# Nanobody substitutions at a basic site on Gar1

An arginine on a strand near the N terminus lay at the heart of the site, among lysines, a second arginine and a small hydrophobic patch. The target was the H/ACA RNA-protein complex protein Gar1 from the Asgard group, possibly a single domain of it.

Target sequence: MNLRRLGKVLHVSKTGSIILRTQKIPGIGTSVVDKSLDRIGTVSDVFGPVTHPYVAVSPANNVDTDRLVNRVLYLYEG

Starting nanobody (VHH) sequence: EVQLVESGGGLVQPGGSLRLSCAASGFTFSDYLMAWFRQAPGKEREGVSGIDTYDGDTYYADSVKGRFTISSDNAKNTVYLQMNSLRPEDTAVYYCARAPPDVVGSLSESDYAYWGKGTLVTVSS

Predicted complex (target, then binder):
């Protein structure tokens, strides 16, 4: 299984990035999906405290980012 | 410190029911995959059922589907295993386990990092 839990979406930034917190630092460029494996976007930045970092996800085309707030997103490597 | 404490084991006749509880502490309960495993004498420990505490998705080994139900009460930091239609082959020590925070949808023993001490279930024939 190449699916890993990333975290719950906190909000969408003014620039349209999906912002969440996570417990393990993801790799920049890792694909982000929902639990149905639909593509959401790509990890673009990691910032804040090392133990509970914030992650920015750059959304893929045609992703309705407003519907993602409070949903859990996942990393897909494979 | 992460602690997982199982209870509810005992002796039951075939066809009977038991409900196991796993009281969890030392971590944010709603952020993890949790599971029940079991180990019968002379056998490897095997996954029985799992639950993603953050969304309530559940997972079952084929041998228990339709008979066992996993659930959680996030307010009580507790995972339950309702075991119905019990068979002698369900006799085992049952363990509660928690995965690392990024593991999803696994009943593989090697994916779990924290373990309780277990509770014995005996189904007599």
């Amino acid at each position: 299984m190449n699916l890993r839990r990333l975290g719950k979406v906190l909000h969408v930034s003014k620039t349209g990035s999906i912002i969440l917190r996570t417990q393990k630092i993801p790799g920049i460029g890792t694909s982000v999906v929902d639990k149905s494996l639909d593509r959401i976007g790509t990890v673009s930045d990691v910032f804040g405290p090392v133990t509970h970092p914030y992650v920015a996800v750059s959304p893929a085309n045609n992703v309705d980012t407003d519907r993602l707030v409070n949903r859990v997103l996942y990393l897909y490597e494979g | 410190e992460v602690q997982l404490v199982e209870s509810g084991g005992g002796l039951v006749q075939p066809g009977g029911s038991l409900r196991l509880s796993c009281a969890a502490s030392g971590f944010t309960f709603s952020d993890y995959l949790m599971a029940w495993f079991r180990q019968a004498p002379g056998k490897e420990r095997e996954g029985v059922s799992g639950i993603d505490t953050y969304d309530g998705d559940t997972y079952y080994a084929d041998s228990v589907k339709g008979r066992f139900t996993i659930s959680s009460d996030n307010a009580k930091n507790t995972v339950y295993l309702q075991m119905n239609s019990l068979r002698p082959e369900d006799t085992a020590v049952y363990y509660c386990a928690r995965a690392p925070p990024d593991v999803v949808g696994s009943l593989s023993e090697s994916d779990y990092a924290y373990w309780g001490k277990g509770t014995l279930v005996t189904v007599s024939s």

All structures and outcomes were computed, and none was confirmed by experiment. Residues are numbered sequentially along each chain, not by an antibody scheme.

In the starting binder, Asp31 and Tyr32 of CDR1 contacted target Arg5 and Gln23, respectively. In CDR2, Asp52, Asp55 and Asp57 formed salt bridges with target Lys35, while Tyr54 rested on target Arg5, Val72 and Tyr74. CDR3 contributed Pro101, Asp102 and Val104. Each design was built on and compared with the best so far, called the template.

## Aspartate 102 to tyrosine

Changing aspartate 102 to tyrosine made the modelled interface deteriorate sharply. Asp102 had formed salt bridges with target Arg4 and Lys24 and a main-chain hydrogen bond with target Arg5. The variant could not be placed reliably, probably because a neutral ring cannot pair with those positive charges.

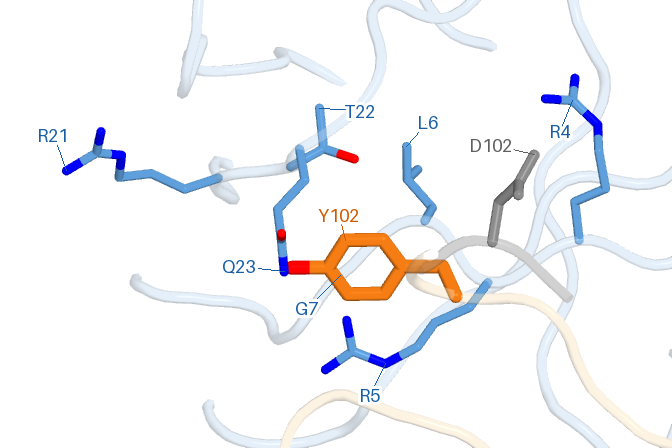
Aspartate 102 to tyrosine, overlaid on the template pose near target Arg4, Arg5 and Gln23, with the old side chain gray, the new one orange and target residues blue. In every panel, a dashed line is a polar contact in that particular model; some don't hold up in repeat predictions, and the text doesn't count them.

## Proline 101 to tryptophan

With proline 101 changed to tryptophan, the binder was predicted to bind more tightly. Proline had touched only target Gln23, whereas tryptophan lay against Arg5, Leu6, Thr22 and Gln23 and made a backbone hydrogen bond to Arg5. This broader coverage apparently outweighed losing the contacts of binder Tyr32 and Tyr54 with target Gln23 and Tyr74, respectively. The design became the template.

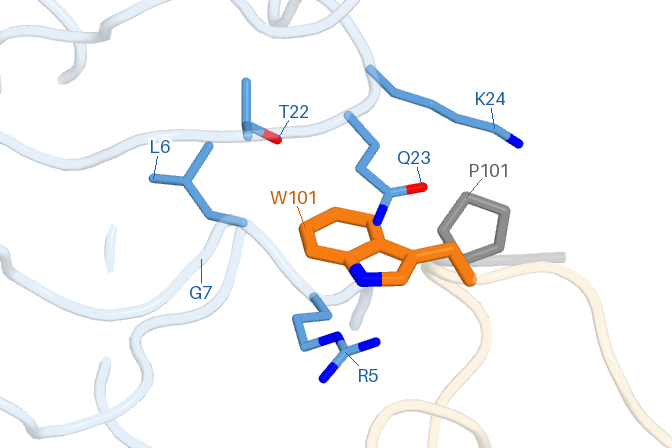
Proline 101 to tryptophan beside target Arg5, Leu6, Thr22 and Gln23.

## Aspartate 57 to valine

The substitution of aspartate 57 to valine gave much weaker predicted binding. Asp57 had rested against target Lys35 in a salt bridge, which valine cannot form. That loss may explain why no dependable binding mode emerged.

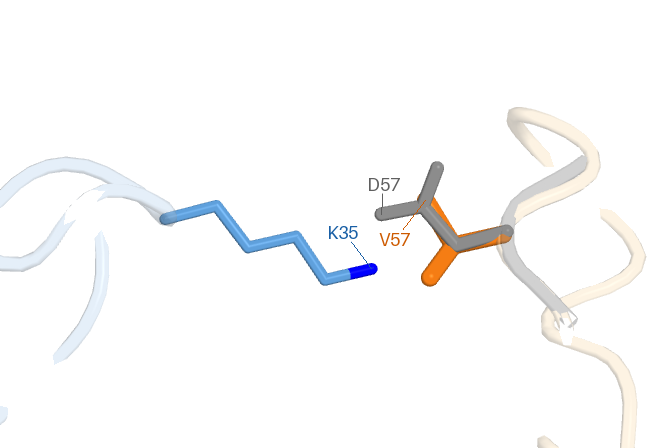
Aspartate 57 to valine, overlaid on the template pose beside target Lys35.

## Tyrosine 32 to asparagine and tryptophan 101 to tyrosine

When tyrosine 32 was changed to asparagine and tryptophan 101 to tyrosine, the modelled interface deteriorated. Position 32 remained marginal. Tyr101 kept the same packing partners but hydrogen-bonded to the backbone of target Leu6 in place of the bond to Arg5, and binder Tyr59 lost a hydrogen bond to target Lys35. The effects of the two substitutions could not be separated.

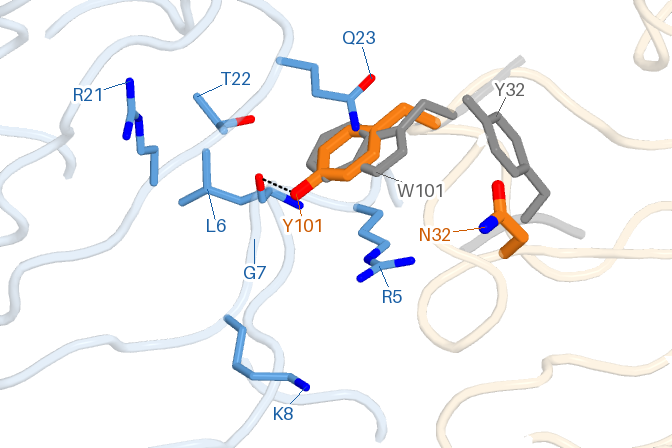
Tyrosine 32 to asparagine and tryptophan 101 to tyrosine near target Arg5, Leu6, Thr22 and Gln23.

## Tyrosine 32 to lysine

Changing tyrosine 32 to lysine caused a large deterioration in the modelled interface. Tyrosine had only grazed target Arg5 and Gln23, and lysine grazed Arg5 alone. Binder Asp31 lost its bonds to both residues and Tyr54 lost its packing on Arg5, although binder Asp52 and Asp102 gained contacts with that arginine. A positive charge near Arg5 may have unsettled this network.

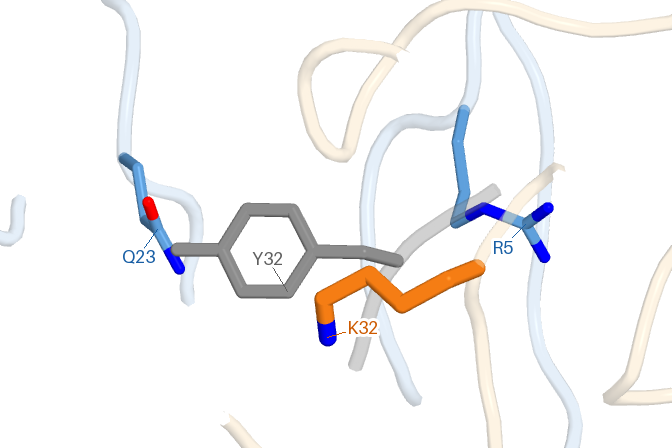
Tyrosine 32 to lysine near target Arg5 and Gln23.

## Aspartate 102 to glutamate and serine 106 to threonine

The design combining aspartate 102 to glutamate with serine 106 to threonine was predicted to bind more tightly, and it became the template. Glu102 kept the packing, the main-chain bond to target Arg5 and the salt bridge with target Lys24, but not the bridge with Arg4. Position 106 made no lasting contact in either form. Binder Asp52 switched from target Lys35 to Arg5, while binder Asp31 lost its bonds to Arg5. These contacts did not clearly explain the gain, and neither substitution could be credited alone.

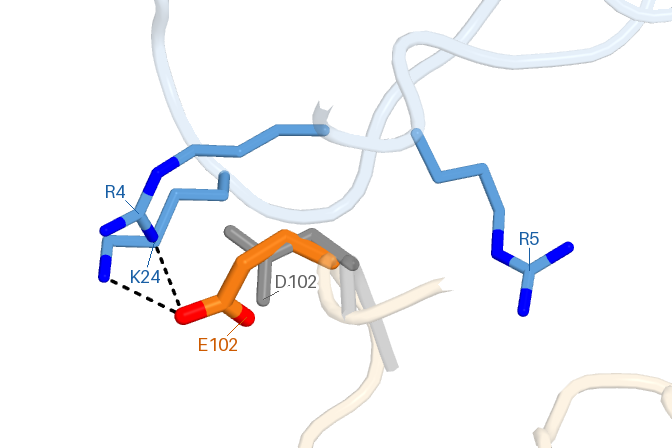
Aspartate 102 to glutamate beside target Arg4, Arg5 and Lys24.

## Aspartate 55 to glutamine and tryptophan 101 to glycine

Together, aspartate 55 to glutamine and tryptophan 101 to glycine greatly weakened predicted binding, leaving the binder's placement uncertain. In the template, Asp55 had hydrogen-bonded to target Tyr74, and Trp101 had covered target Arg5 to Gly7 and Thr22 to Lys24. Removing the ring was a plausible cause, though the glutamine may have contributed.

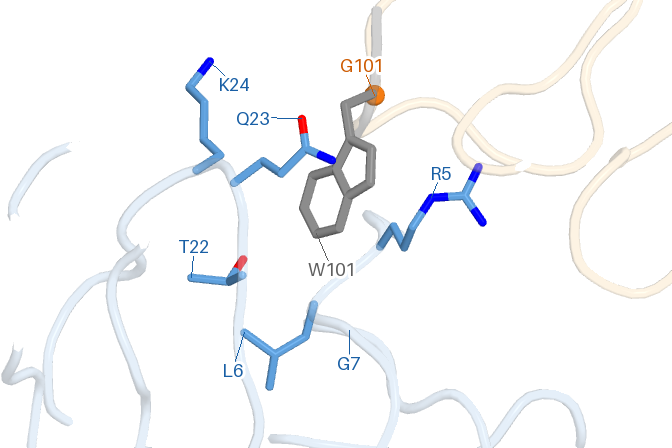
Tryptophan 101 to glycine, overlaid on the template pose near target Arg5, Leu6, Thr22 and Gln23.

## Glutamate 102 to isoleucine

After glutamate 102 was changed to isoleucine, the modelled interface deteriorated severely, and no credible complex formed. Glutamate had lain against target Arg4 and Lys24 and paired with the lysine. A branched hydrocarbon presumably suited these charged neighbours poorly.

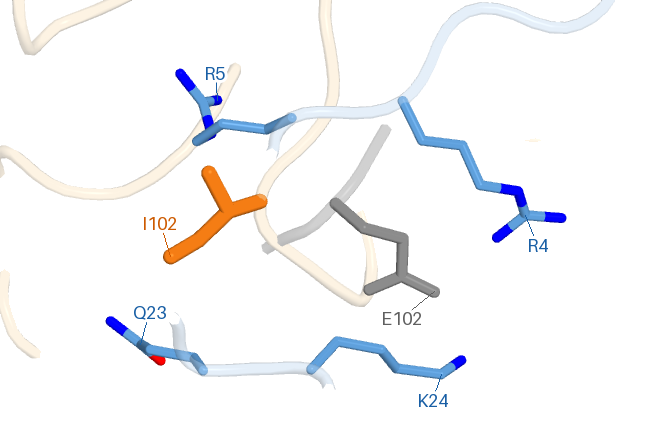
Glutamate 102 to isoleucine, overlaid on the template pose near target Arg4, Arg5 and Lys24.

## Tryptophan 101 to proline

Reverting tryptophan 101 to proline produced a design predicted to bind far more weakly, with no settled orientation. Proline could hardly replace the broad packing across target Arg5 to Gly7 and Thr22 to Lys24. The starting binder had docked with proline here, so the template carrying Glu102 and Thr106 seemed more dependent on the ring.

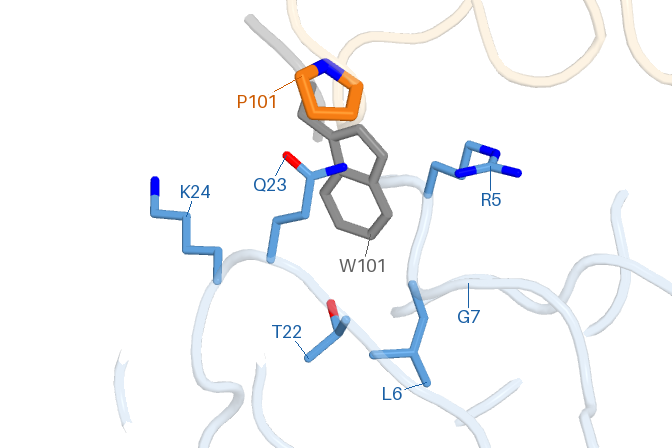
Tryptophan 101 to proline beside target Arg5, Leu6, Thr22 and Gln23.

## Leucine 33 to isoleucine

Leucine 33 to isoleucine made the modelled interface much worse, and the binder could not be positioned with confidence. Leu33 had only brushed target Arg5, so its contacts did not explain the result. Branching closer to the backbone may have disturbed CDR1.

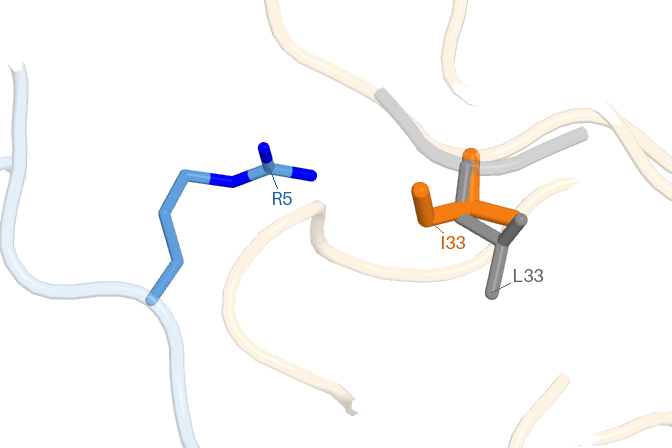
Leucine 33 to isoleucine, overlaid on the template pose near target Arg5.

## Tyrosine 54 to glutamine and valine 104 to glutamine

Changing both tyrosine 54 and valine 104 to glutamine led to far weaker predicted binding and no reliable docking. Tyr54 had lain against target Arg5, Lys8 and Val72 and hydrogen-bonded to the Lys8 backbone. Val104 had contacted target Leu3, Arg5 and Tyr74. Flexible polar amides probably replaced this packing poorly, although either substitution could have been responsible.

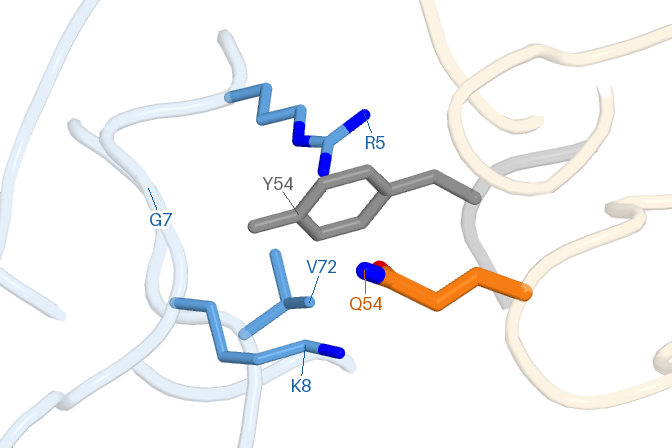
Tyrosine 54 to glutamine near target Arg5, Lys8 and Val72.

## Glutamate 102 to glutamine

With glutamate 102 changed to glutamine, the modelled interface deteriorated markedly and lost its defined arrangement. Glutamine retains the size of glutamate and can form hydrogen bonds, but cannot make its salt bridge with target Lys24. This was the clearest indication that position 102 needed a negative charge.

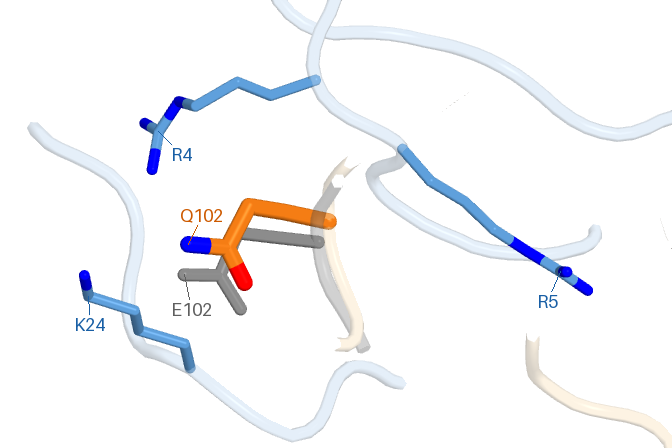
Glutamate 102 to glutamine beside target Arg4, Arg5 and Lys24.

## Aspartate 52 to leucine

Aspartate 52 to leucine left predicted binding essentially unchanged, and the template was retained. The salt bridge with target Arg5 disappeared, leucine found no steady partner, and binder Val104 lost its packing on Arg5. In possible compensation, binder Asp31 regained its bonds to Arg5, and binder Tyr54 hydrogen-bonded to target Tyr74.

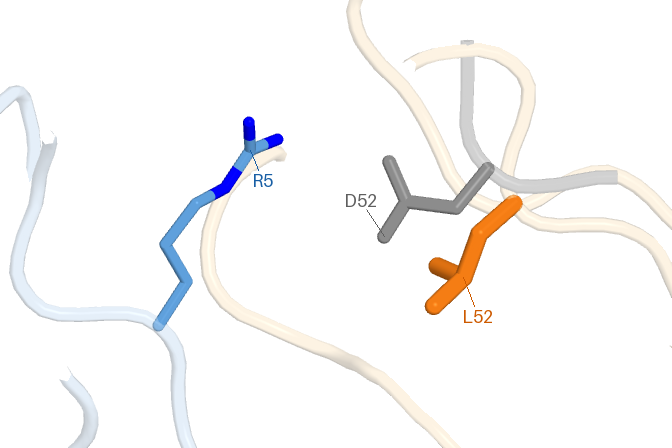
Aspartate 52 to leucine near target Arg5.

## Valine 103 to glutamate

The design changing valine 103 to glutamate was predicted to bind much more weakly and had no trustworthy placement. Valine's slight contact with target Arg5 did not account for this. An added acid was evidently not favored everywhere on this basic site, perhaps because valine supported the shape of CDR3.

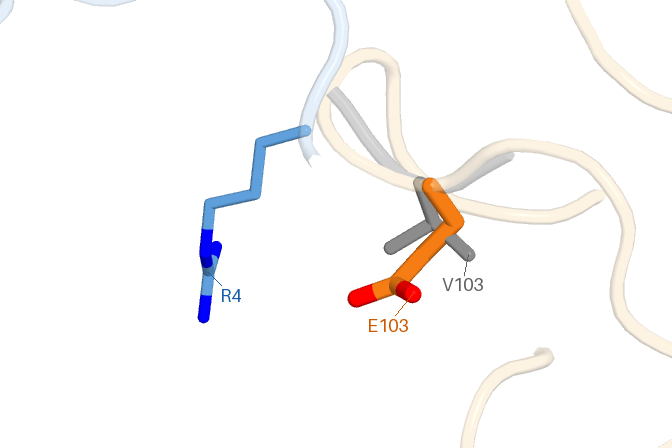
Valine 103 to glutamate, overlaid on the template pose near target Arg4.

## Tryptophan 101 to glutamate

On changing tryptophan 101 to glutamate, the modelled interface deteriorated steeply, and no convincing complex remained. Although tryptophan's partners included target Arg5 and Lys24, a complementary charge apparently could not replace its broad, flat surface.

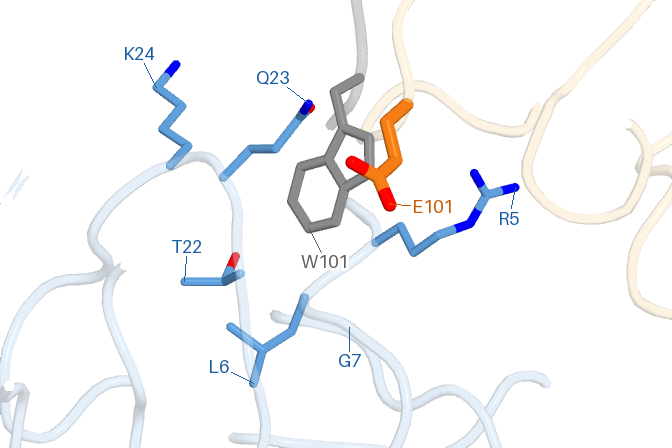
Tryptophan 101 to glutamate beside target Arg5, Leu6, Gln23 and Lys24.

## Leucine 33 to aspartate

Leucine 33 to aspartate improved the modelled interface and was carried into the template. Where leucine had only skimmed target Arg5, aspartate formed a salt bridge. Binder Asp52 moved from Arg5 back to target Lys35, and binder Tyr54 gained a hydrogen bond to the backbone of target Asn70. The new acid may have helped both by pairing with the arginine and by freeing Asp52.

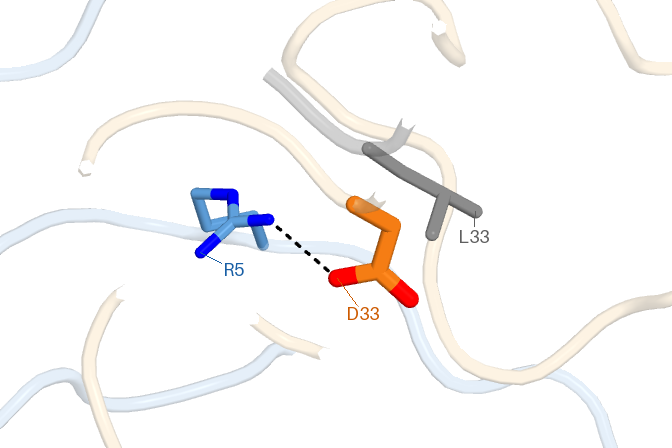
Leucine 33 to aspartate near target Arg5.

## Tryptophan 101 to histidine

Changing tryptophan 101 to histidine weakened predicted binding substantially and left the docking unresolved. The smaller, more polar ring probably could not span the two target segments, Arg5 to Gly7 and Thr22 to Lys24, that tryptophan had covered.

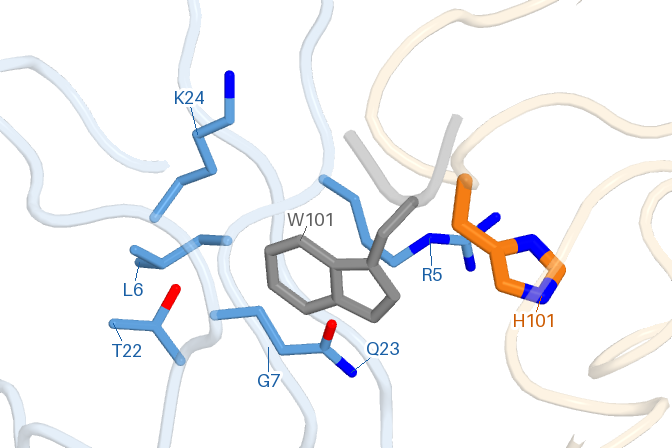
Tryptophan 101 to histidine, overlaid on the template pose near target Arg5, Leu6, Thr22 and Gln23.

## The final design and the preferences of the site

Final sequence: EVQLVESGGGLVQPGGSLRLSCAASGFTFSDYDMAWFRQAPGKEREGVSGIDTYDGDTYYADSVKGRFTISSDNAKNTVYLQMNSLRPEDTAVYYCARAPWEVVGTLSESDYAYWGKGTLVTVSS

The best design carried leucine 33 to aspartate, proline 101 to tryptophan, aspartate 102 to glutamate and serine 106 to threonine. It was predicted to bind far more tightly than the starting nanobody, although its interface was modelled with only moderate confidence.

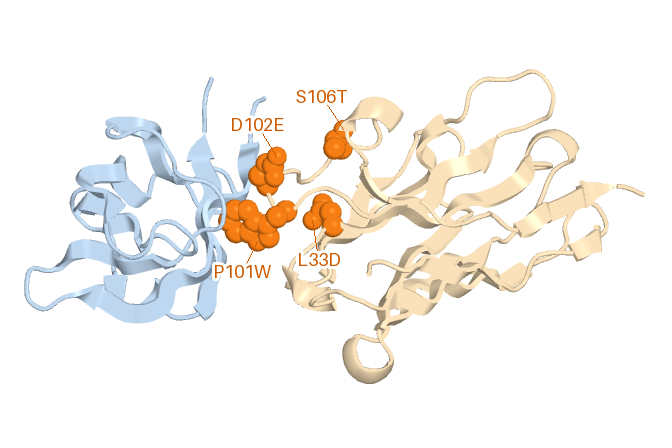
The final complex, with the target pale blue, the binder pale orange and the side chains that differ from the start as orange spheres.

The predictions favored a binder that combined broad packing with precisely placed acids. Packing came from Trp101 across target Arg5 to Gly7 and Thr22 to Lys24, Tyr54 on target Lys8 and Val72, and Val104 on target Leu3, Arg5 and Tyr74. Acids were favored at binder position 102 for target Lys24, at 33 for target Arg5 and at 57 for target Lys35. Binder Asp52 and Asp55 also paired with Lys35, though Asp52 had been replaceable in an earlier template.

The predictions disfavored uncharged replacements at binder positions 57 and 102, smaller side chains at 101, and glutamines at 54 and 104 together. They also argued against lysine at 32, isoleucine at 33 and glutamate at 103, even though the residues these replaced had made little contact with the target.